How does a binder hold a surface on which greasy side chains lie among amides and charges? It must cover the nonpolar parts while giving any polar group it buries a partner to replace water. Here the target is bacterial ferrous iron transport protein A, and the binder is a nanobody. Every structure and change in binding below comes from computation, and none has been measured.

Target sequence: MDRISIIDLKKGEQAVIVSHHGGRVFERRMSSLGLRPNAVIKKISSQLFRGPVTVQVGNSQVALGHGMARRIYVERIGNE

Starting nanobody: QVQLQESGGGLVQPGGSLRLSCSASGSIRSINNAGWYRQALGKQRELVANILSSGNTYYIDSVKGRFTISRDNAKNMVYLQMNSLKPEDTAVYFCNAYIKLRDPSRPDEDYWGQGTQVTVSS

Computed backbone of the complex, before any changes:
Amino acid sequence: MDRISIIDLKKGEQAVIVSHHGGRVFERRMSSLGLRPNAVIKKISSQLFRGPVTVQVGNSQVALGHGMARRIYVERIGNE
Amino acid sequence: QVQLQESGGGLVQPGGSLRLSCSASGSIRSINNAGWYRQALGKQRELVANILSSGNTYYIDSVKGRFTISRDNAKNMVYLQMNSLKPEDTAVYFCNAYIKLRDPSRPDEDYWGQGTQVTVSS
Repeated sequence: MDRISIIDLKKGEQAVIVSHHGGRVFERRMSSLGLRPNAVIKKISSQLFRGPVTVQVGNSQVALGHGMARRIYVERIGNE
Repeated sequence: QVQLQESGGGLVQPGGSLRLSCSASGSIRSINNAGWYRQALGKQRELVANILSSGNTYYIDSVKGRFTISRDNAKNMVYLQMNSLKPEDTAVYFCNAYIKLRDPSRPDEDYWGQGTQVTVSS
């Protein structure tokens, strides 16, 4: 599986955003947060039971609700 | 200083081809992932294609089958071959890359070129 949702990314893993599944309004919102295609993210934390997911984009951290996070697809890259 | 420089833009008739090149220079250890964005007059910048360090490529639907992104890691080059060009492809094309710097105290950084104009008209 090359492409996974941010939900399935493990804590500490880096990945490249390859697509959004949510239409133009969703894509615009994610892009305004820096979560655009070809952006590199690192998963910082997630909460159990469908809680928010925090990712690092550049020097900023962005907290995403579970519903938003599950619509962002990534491909993992190495941590080193 | 790291710099991305695009080249290969120009004026072409519908159905024509252009090849864009993006040269990354400076104290670069490697290019991680790279892509091409375009911005037409009065519109938002949109991804056209990207290529990951794995070699996997992604394209927006409107360019699939017509555009091919590629890279040459030894030369720190990224390319976009654009075939069967249409007037709707008219835009400024920007190279974007996440680059690992030789200085290990610096994380991967997002770099953009200045853009190259592509104009498709009869």

Residues are numbered sequentially along each chain, without an antibody scheme. Each round mutates the reference, meaning the best design so far.

## Round 1: Position 35

Might the binder be expected to bind more poorly with serine in place of Gly35?

Prediction: Yes, much more poorly. Gly35, in CDR1, only grazes the target's Asn38, and the serine variant has no reliable pose. There may be no room for a side chain here. The starting design remains the reference.

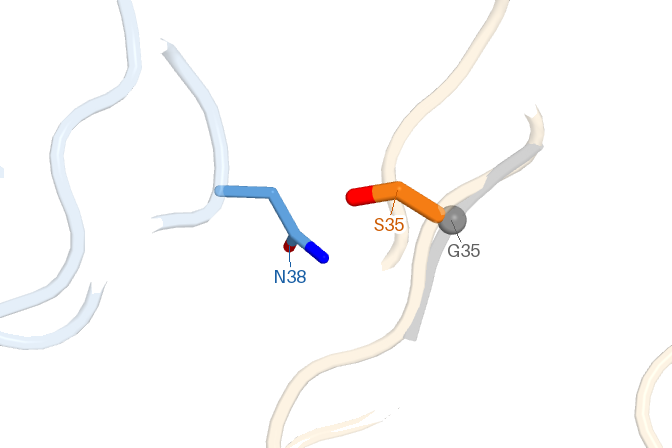
Serine in place of Gly35 near the target's Asn38, with old side chains gray, new ones orange and target residues blue. In every panel, a dashed line is a polar contact in that particular model; the text goes by what most predictions agree on, which may be fewer bonds.

## Round 2: Position 98

Does valine in place of the binder's Tyr98 compromise binding?

Prediction: No, it is an improvement. In CDR3, tyrosine rests against the target's Val40, whereas valine reaches Val16, Asn38 and Val40. The pose shifts: the binder's Asp108 now meets the target's Ile77 and its Asp110 meets Asn38, while its Asn33 loses packing on Val16 and hydrogen bonds to Asn38. A compact nonpolar group probably nestles better among the target's valines. This variant becomes the reference.

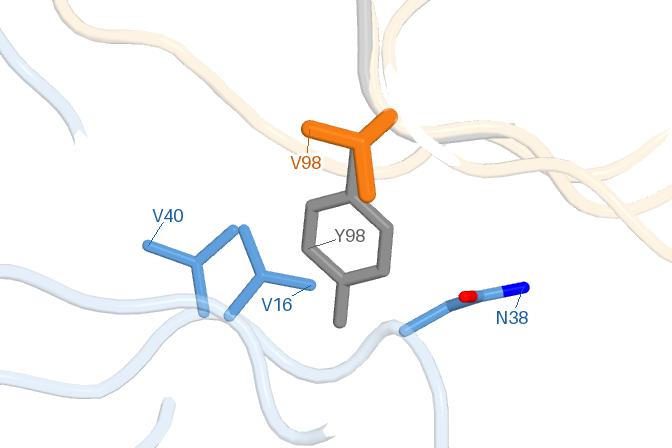
Valine in place of Tyr98, with the target's Val16, Asn38 and Val40.

## Round 3: Positions 50 and 107

Do threonine in place of Asn50 and leucine in place of Pro107 weaken the binder?

Prediction: Yes, greatly. Asn50, in CDR2, hydrogen-bonds to the target's Asn38, while Pro107, in CDR3, brushes the target's Gln14. The variant cannot be placed with confidence. A lost hydrogen bond or a loosened loop could be responsible, and neither mutation is kept.

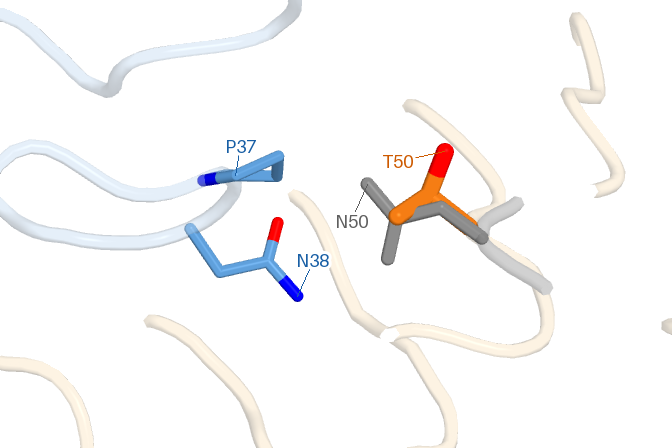
Threonine in place of Asn50, with the target's Pro37 and Asn38.

## Round 4: Position 96

With glutamine in place of Asn96, does the binder become less sticky toward the target?

Prediction: Yes, far less sticky. Asn96, in CDR3, also hydrogen-bonds to the target's Asn38. Glutamine offers the same amide on a longer arm, yet no dependable pose emerges, suggesting that reach matters. Asn96 stays.

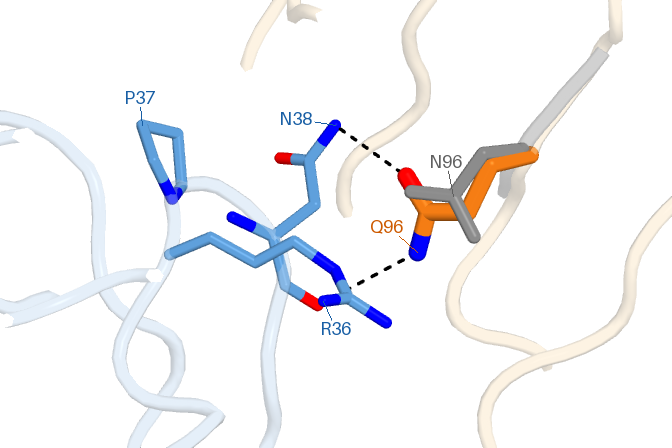
Glutamine in place of Asn96, with the target's Arg36, Pro37 and Asn38.

## Round 5: Positions 96 and 98

Is the binder improved by aspartate in place of Asn96 and lysine in place of Val98?

Prediction: It appears not; binding worsens sharply. Charges replace both the amide bonded to the target's Asn38 and the valine lying against its Val16, Asn38 and Val40, and the pose becomes uncertain. Burying either charge could be costly, but their effects cannot be separated. The reference stands.

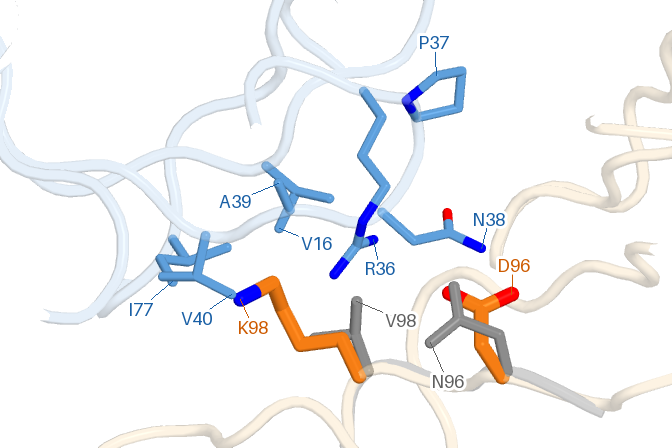
Aspartate in place of Asn96 and lysine in place of Val98, with target residues including Val16, Asn38 and Val40.

## Round 6: Position 53

Does threonine in place of the binder's Ser53 enhance binding?

Prediction: No, it greatly reduces binding. Ser53, in CDR2, makes only glancing contact with the target's Met1, yet the variant finds no convincing pose. The contacts do not explain so large a loss, and the mutation is dropped.

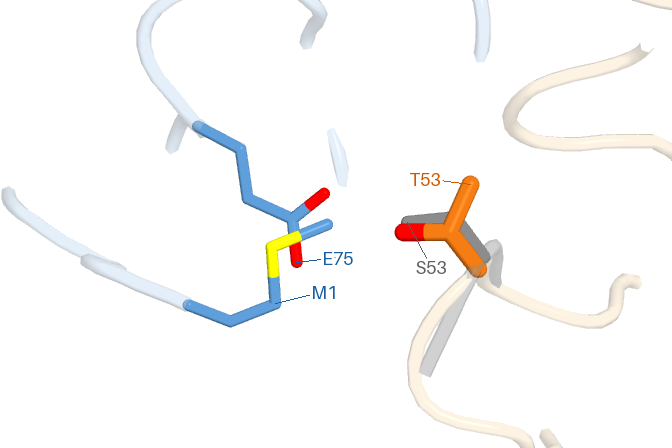
Threonine in place of Ser53, with the target's Met1 and Glu75.

## Round 7: Position 109

Might the binder be expected to bind more poorly with threonine in place of Glu109?

Prediction: No, it should bind better. Both residues at this CDR3 position merely skim the target's Val40, so the contacts offer no explanation. Removing a charge beside a nonpolar surface may help. Thr109 joins Val98 in the reference.

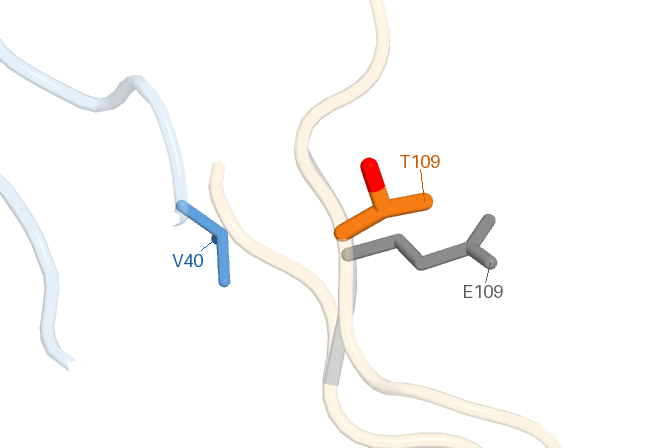
Threonine in place of Glu109, near the target's Val40.

## Round 8: Position 32

Does lysine in place of the binder's Asn32 compromise binding?

Prediction: Yes, it does. Asn32, in CDR1, lightly touches the target's Val16, whereas lysine forms a salt bridge with the target's Glu80. Such a bridge may not repay the cost of shedding water and immobilizing a flexible side chain. Asn32 is retained.

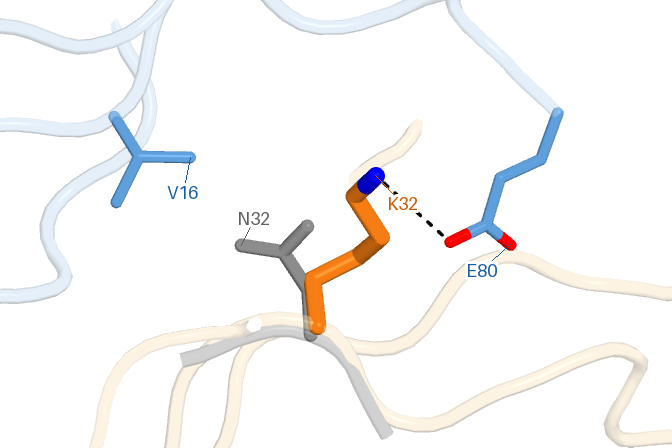
Lysine in place of Asn32, with the target's Val16 and Glu80.

## Round 9: Position 50

Does leucine in place of Asn50 weaken the binder?

Prediction: Yes, severely. Leucine is similar in size but cannot make the hydrogen bond to the target's Asn38, and no trustworthy pose results. Together with the threonine variant, this suggests that the position needs its amide. The reference is unchanged.

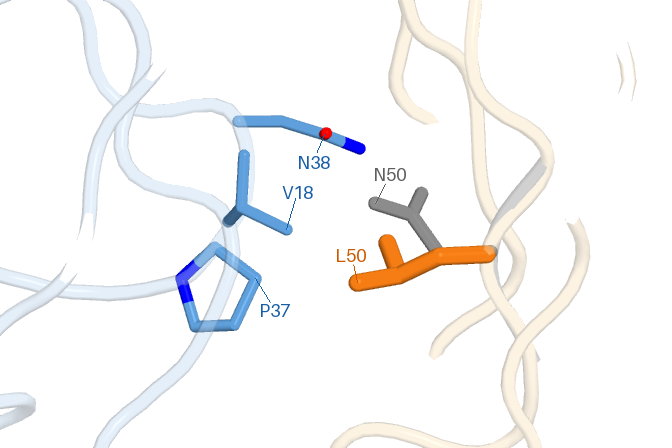
Leucine in place of Asn50, with the target's Val18, Pro37 and Asn38.

## Round 10: Position 34

With glycine in place of Ala34, does the binder become less sticky?

Prediction: Yes, much less sticky. Either residue at this CDR1 position just grazes the target's Asn38, and the backbone of the binder's Asn96 even gains a hydrogen bond to it. The contacts leave the loss unexplained, though glycine may loosen the nanobody's own structure. Ala34 stays.

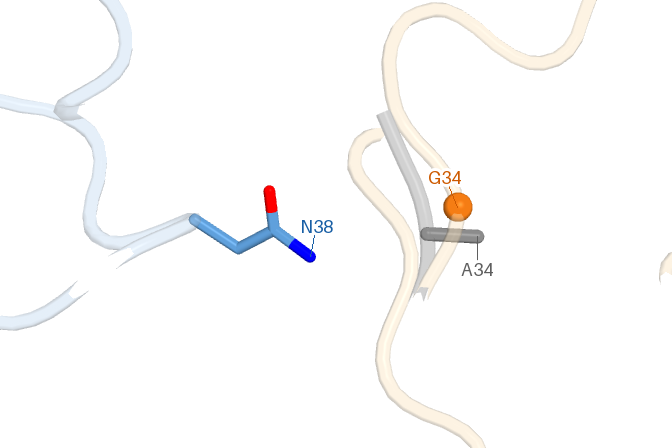
Glycine in place of Ala34, beside the target's Asn38.

## Round 11: Position 100

Is the binder improved by glutamate in place of Lys100?

Prediction: It appears not; binding is far worse. Lys100, in CDR3, hydrogen-bonds to the backbone of the target's Gly78, and with glutamate the pose is unresolved. A carboxylate cannot donate that bond and may be repelled by the target's nearby Glu80. Lysine is kept.

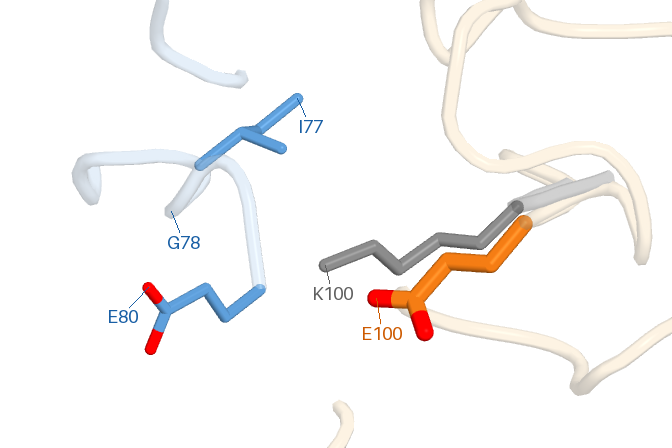
Glutamate in place of Lys100, with the target's Ile77, Gly78 and Glu80.

## Round 12: Positions 29 and 110

Do asparagine in place of the binder's Arg29 and glutamate in place of its Asp110 enhance binding?

Prediction: No, they reduce it sharply. Arg29, in CDR1, brushes the target's Glu80. Asp110, in CDR3, forms a salt bridge with the target's Arg36 and lies against its Asn38. The variant lacks a credible pose. Glutamate keeps the charge but may be too long, although either mutation could be responsible. Both are discarded.

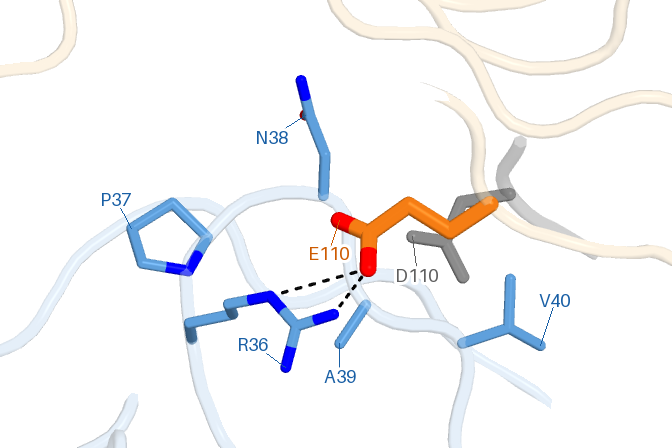
Glutamate in place of Asp110, with the target's Arg36 through Val40.

## Round 13: Position 110

Might the binder be expected to bind more poorly with arginine in place of Asp110?

Prediction: Yes, far more poorly. The salt-bridge partner of the target's Arg36 becomes a bulky group of like charge, and the binder can no longer be positioned reliably. Repulsion and crowding are both plausible causes. Asp110 remains.

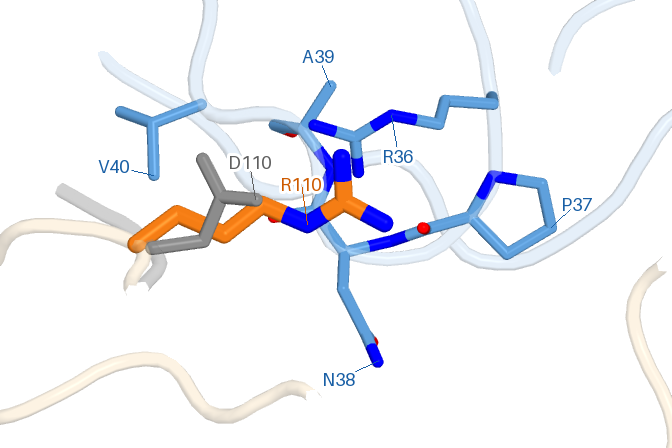
Arginine in place of Asp110, with the target's Arg36 through Val40.

## Round 14: Position 110

Does asparagine in place of the binder's Asp110 compromise binding?

Prediction: Yes, heavily. Asparagine has nearly the shape of aspartate but cannot form the salt bridge with the target's Arg36, and the pose is again in doubt. This points to the negative charge itself as important. The reference holds.

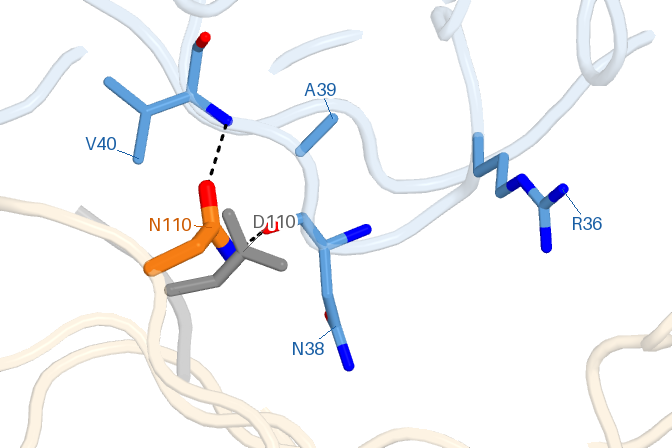
Asparagine in place of Asp110, with the target's Arg36, Asn38, Ala39 and Val40.

## Round 15: Positions 30 and 53

Do arginine in place of Ser30 and lysine in place of Ser53 weaken the binder?

Prediction: No, they strengthen it. Neither serine has a lasting contact with the target in the current reference. Arg30, in CDR1, hydrogen-bonds to the backbone of the target's Glu80, while Lys53 finds no steady partner. The new bond may contribute, as may added positive charge near the target's acidic residues, but neither mutation is tested alone. Both enter the reference.

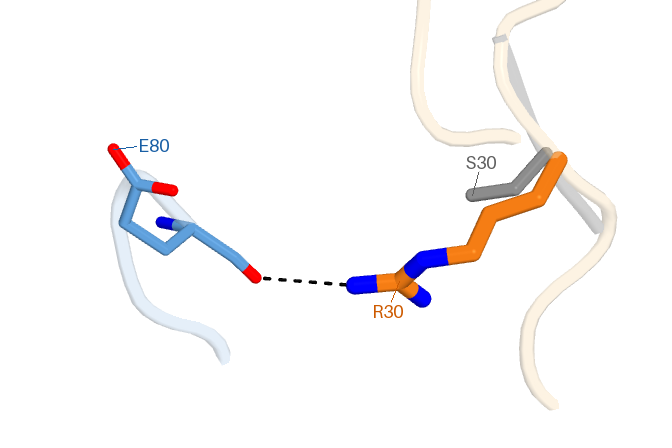
Arginine in place of Ser30, with the target's Glu80.

## Round 16: Positions 29 and 54

With tyrosine in place of Arg29 and asparagine in place of Ser54, does the binder become less sticky?

Prediction: Yes, less sticky. Arg29 skims the target's Glu80, and Ser54, in CDR2, skims the target's Met1. Neither replacement keeps a steady contact, and the binder's Arg30 loses its hydrogen bond to Glu80. That loss may explain the decline, though it cannot be assigned to one mutation. Neither is carried forward.

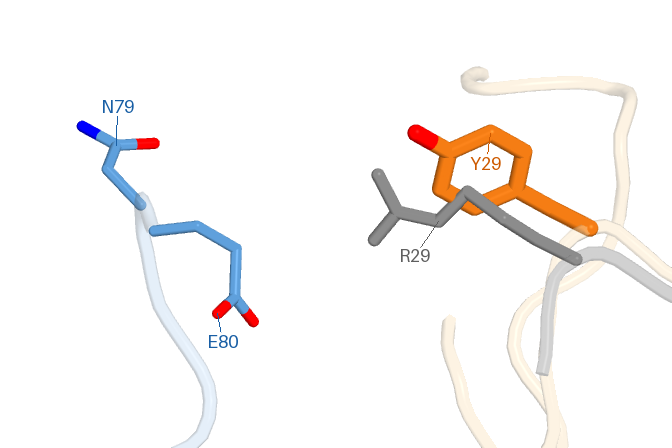
Tyrosine in place of Arg29, with the target's Asn79 and Glu80.

## What the target asks of a binder

The best design overall is the round 15 variant, which carries Arg30, Lys53, Val98 and Thr109. It is predicted to bind far better than the starting nanobody, with a confidently modelled interface.

Final nanobody: QVQLQESGGGLVQPGGSLRLSCSASGSIRRINNAGWYRQALGKQRELVANILKSGNTYYIDSVKGRFTISRDNAKNMVYLQMNSLKPEDTAVYFCNAVIKLRDPSRPDTDYWGQGTQVTVSS

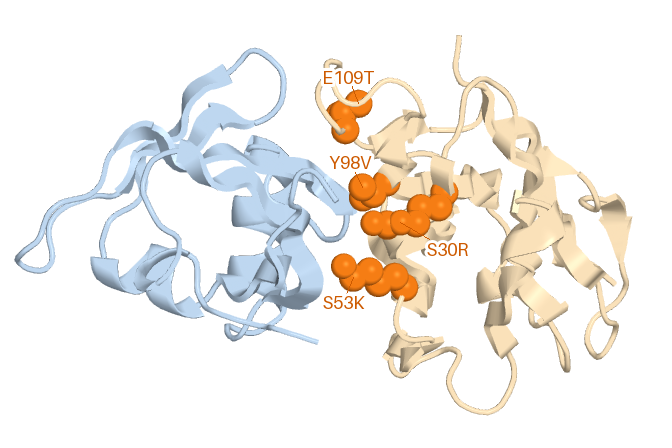
The final complex, with the target pale blue, the binder pale orange and side chains that differ from the start as orange spheres.

The predictions favor short amides at binder positions 50 and 96 to hydrogen-bond with the target's Asn38, and aspartate at 110 to pair with its Arg36. They favor a compact nonpolar residue at 98, against the target's Val16 and Val40, and threonine over glutamate at 109. Long, positive side chains at 100 and, less certainly, 30 suit the backbone of the target's Gly78 and Glu80.

The rest of the modelled interface is untested by mutation. The binder's Tyr37, Leu47 and Trp112 cover the target's Arg36 and Pro37, while its Leu52 rests on Val18, its Asp108 meets Ile77 and its Asn33 hydrogen-bonds to Glu75.

The predictions discourage altering the length or chemistry of the partners of the target's Asn38, removing or reversing the charge at binder position 110, and placing an acid at 100. They also disfavor serine at 35, glycine at 34 and threonine at 53, small as those changes look, and lysine at 32, despite the salt bridge it makes.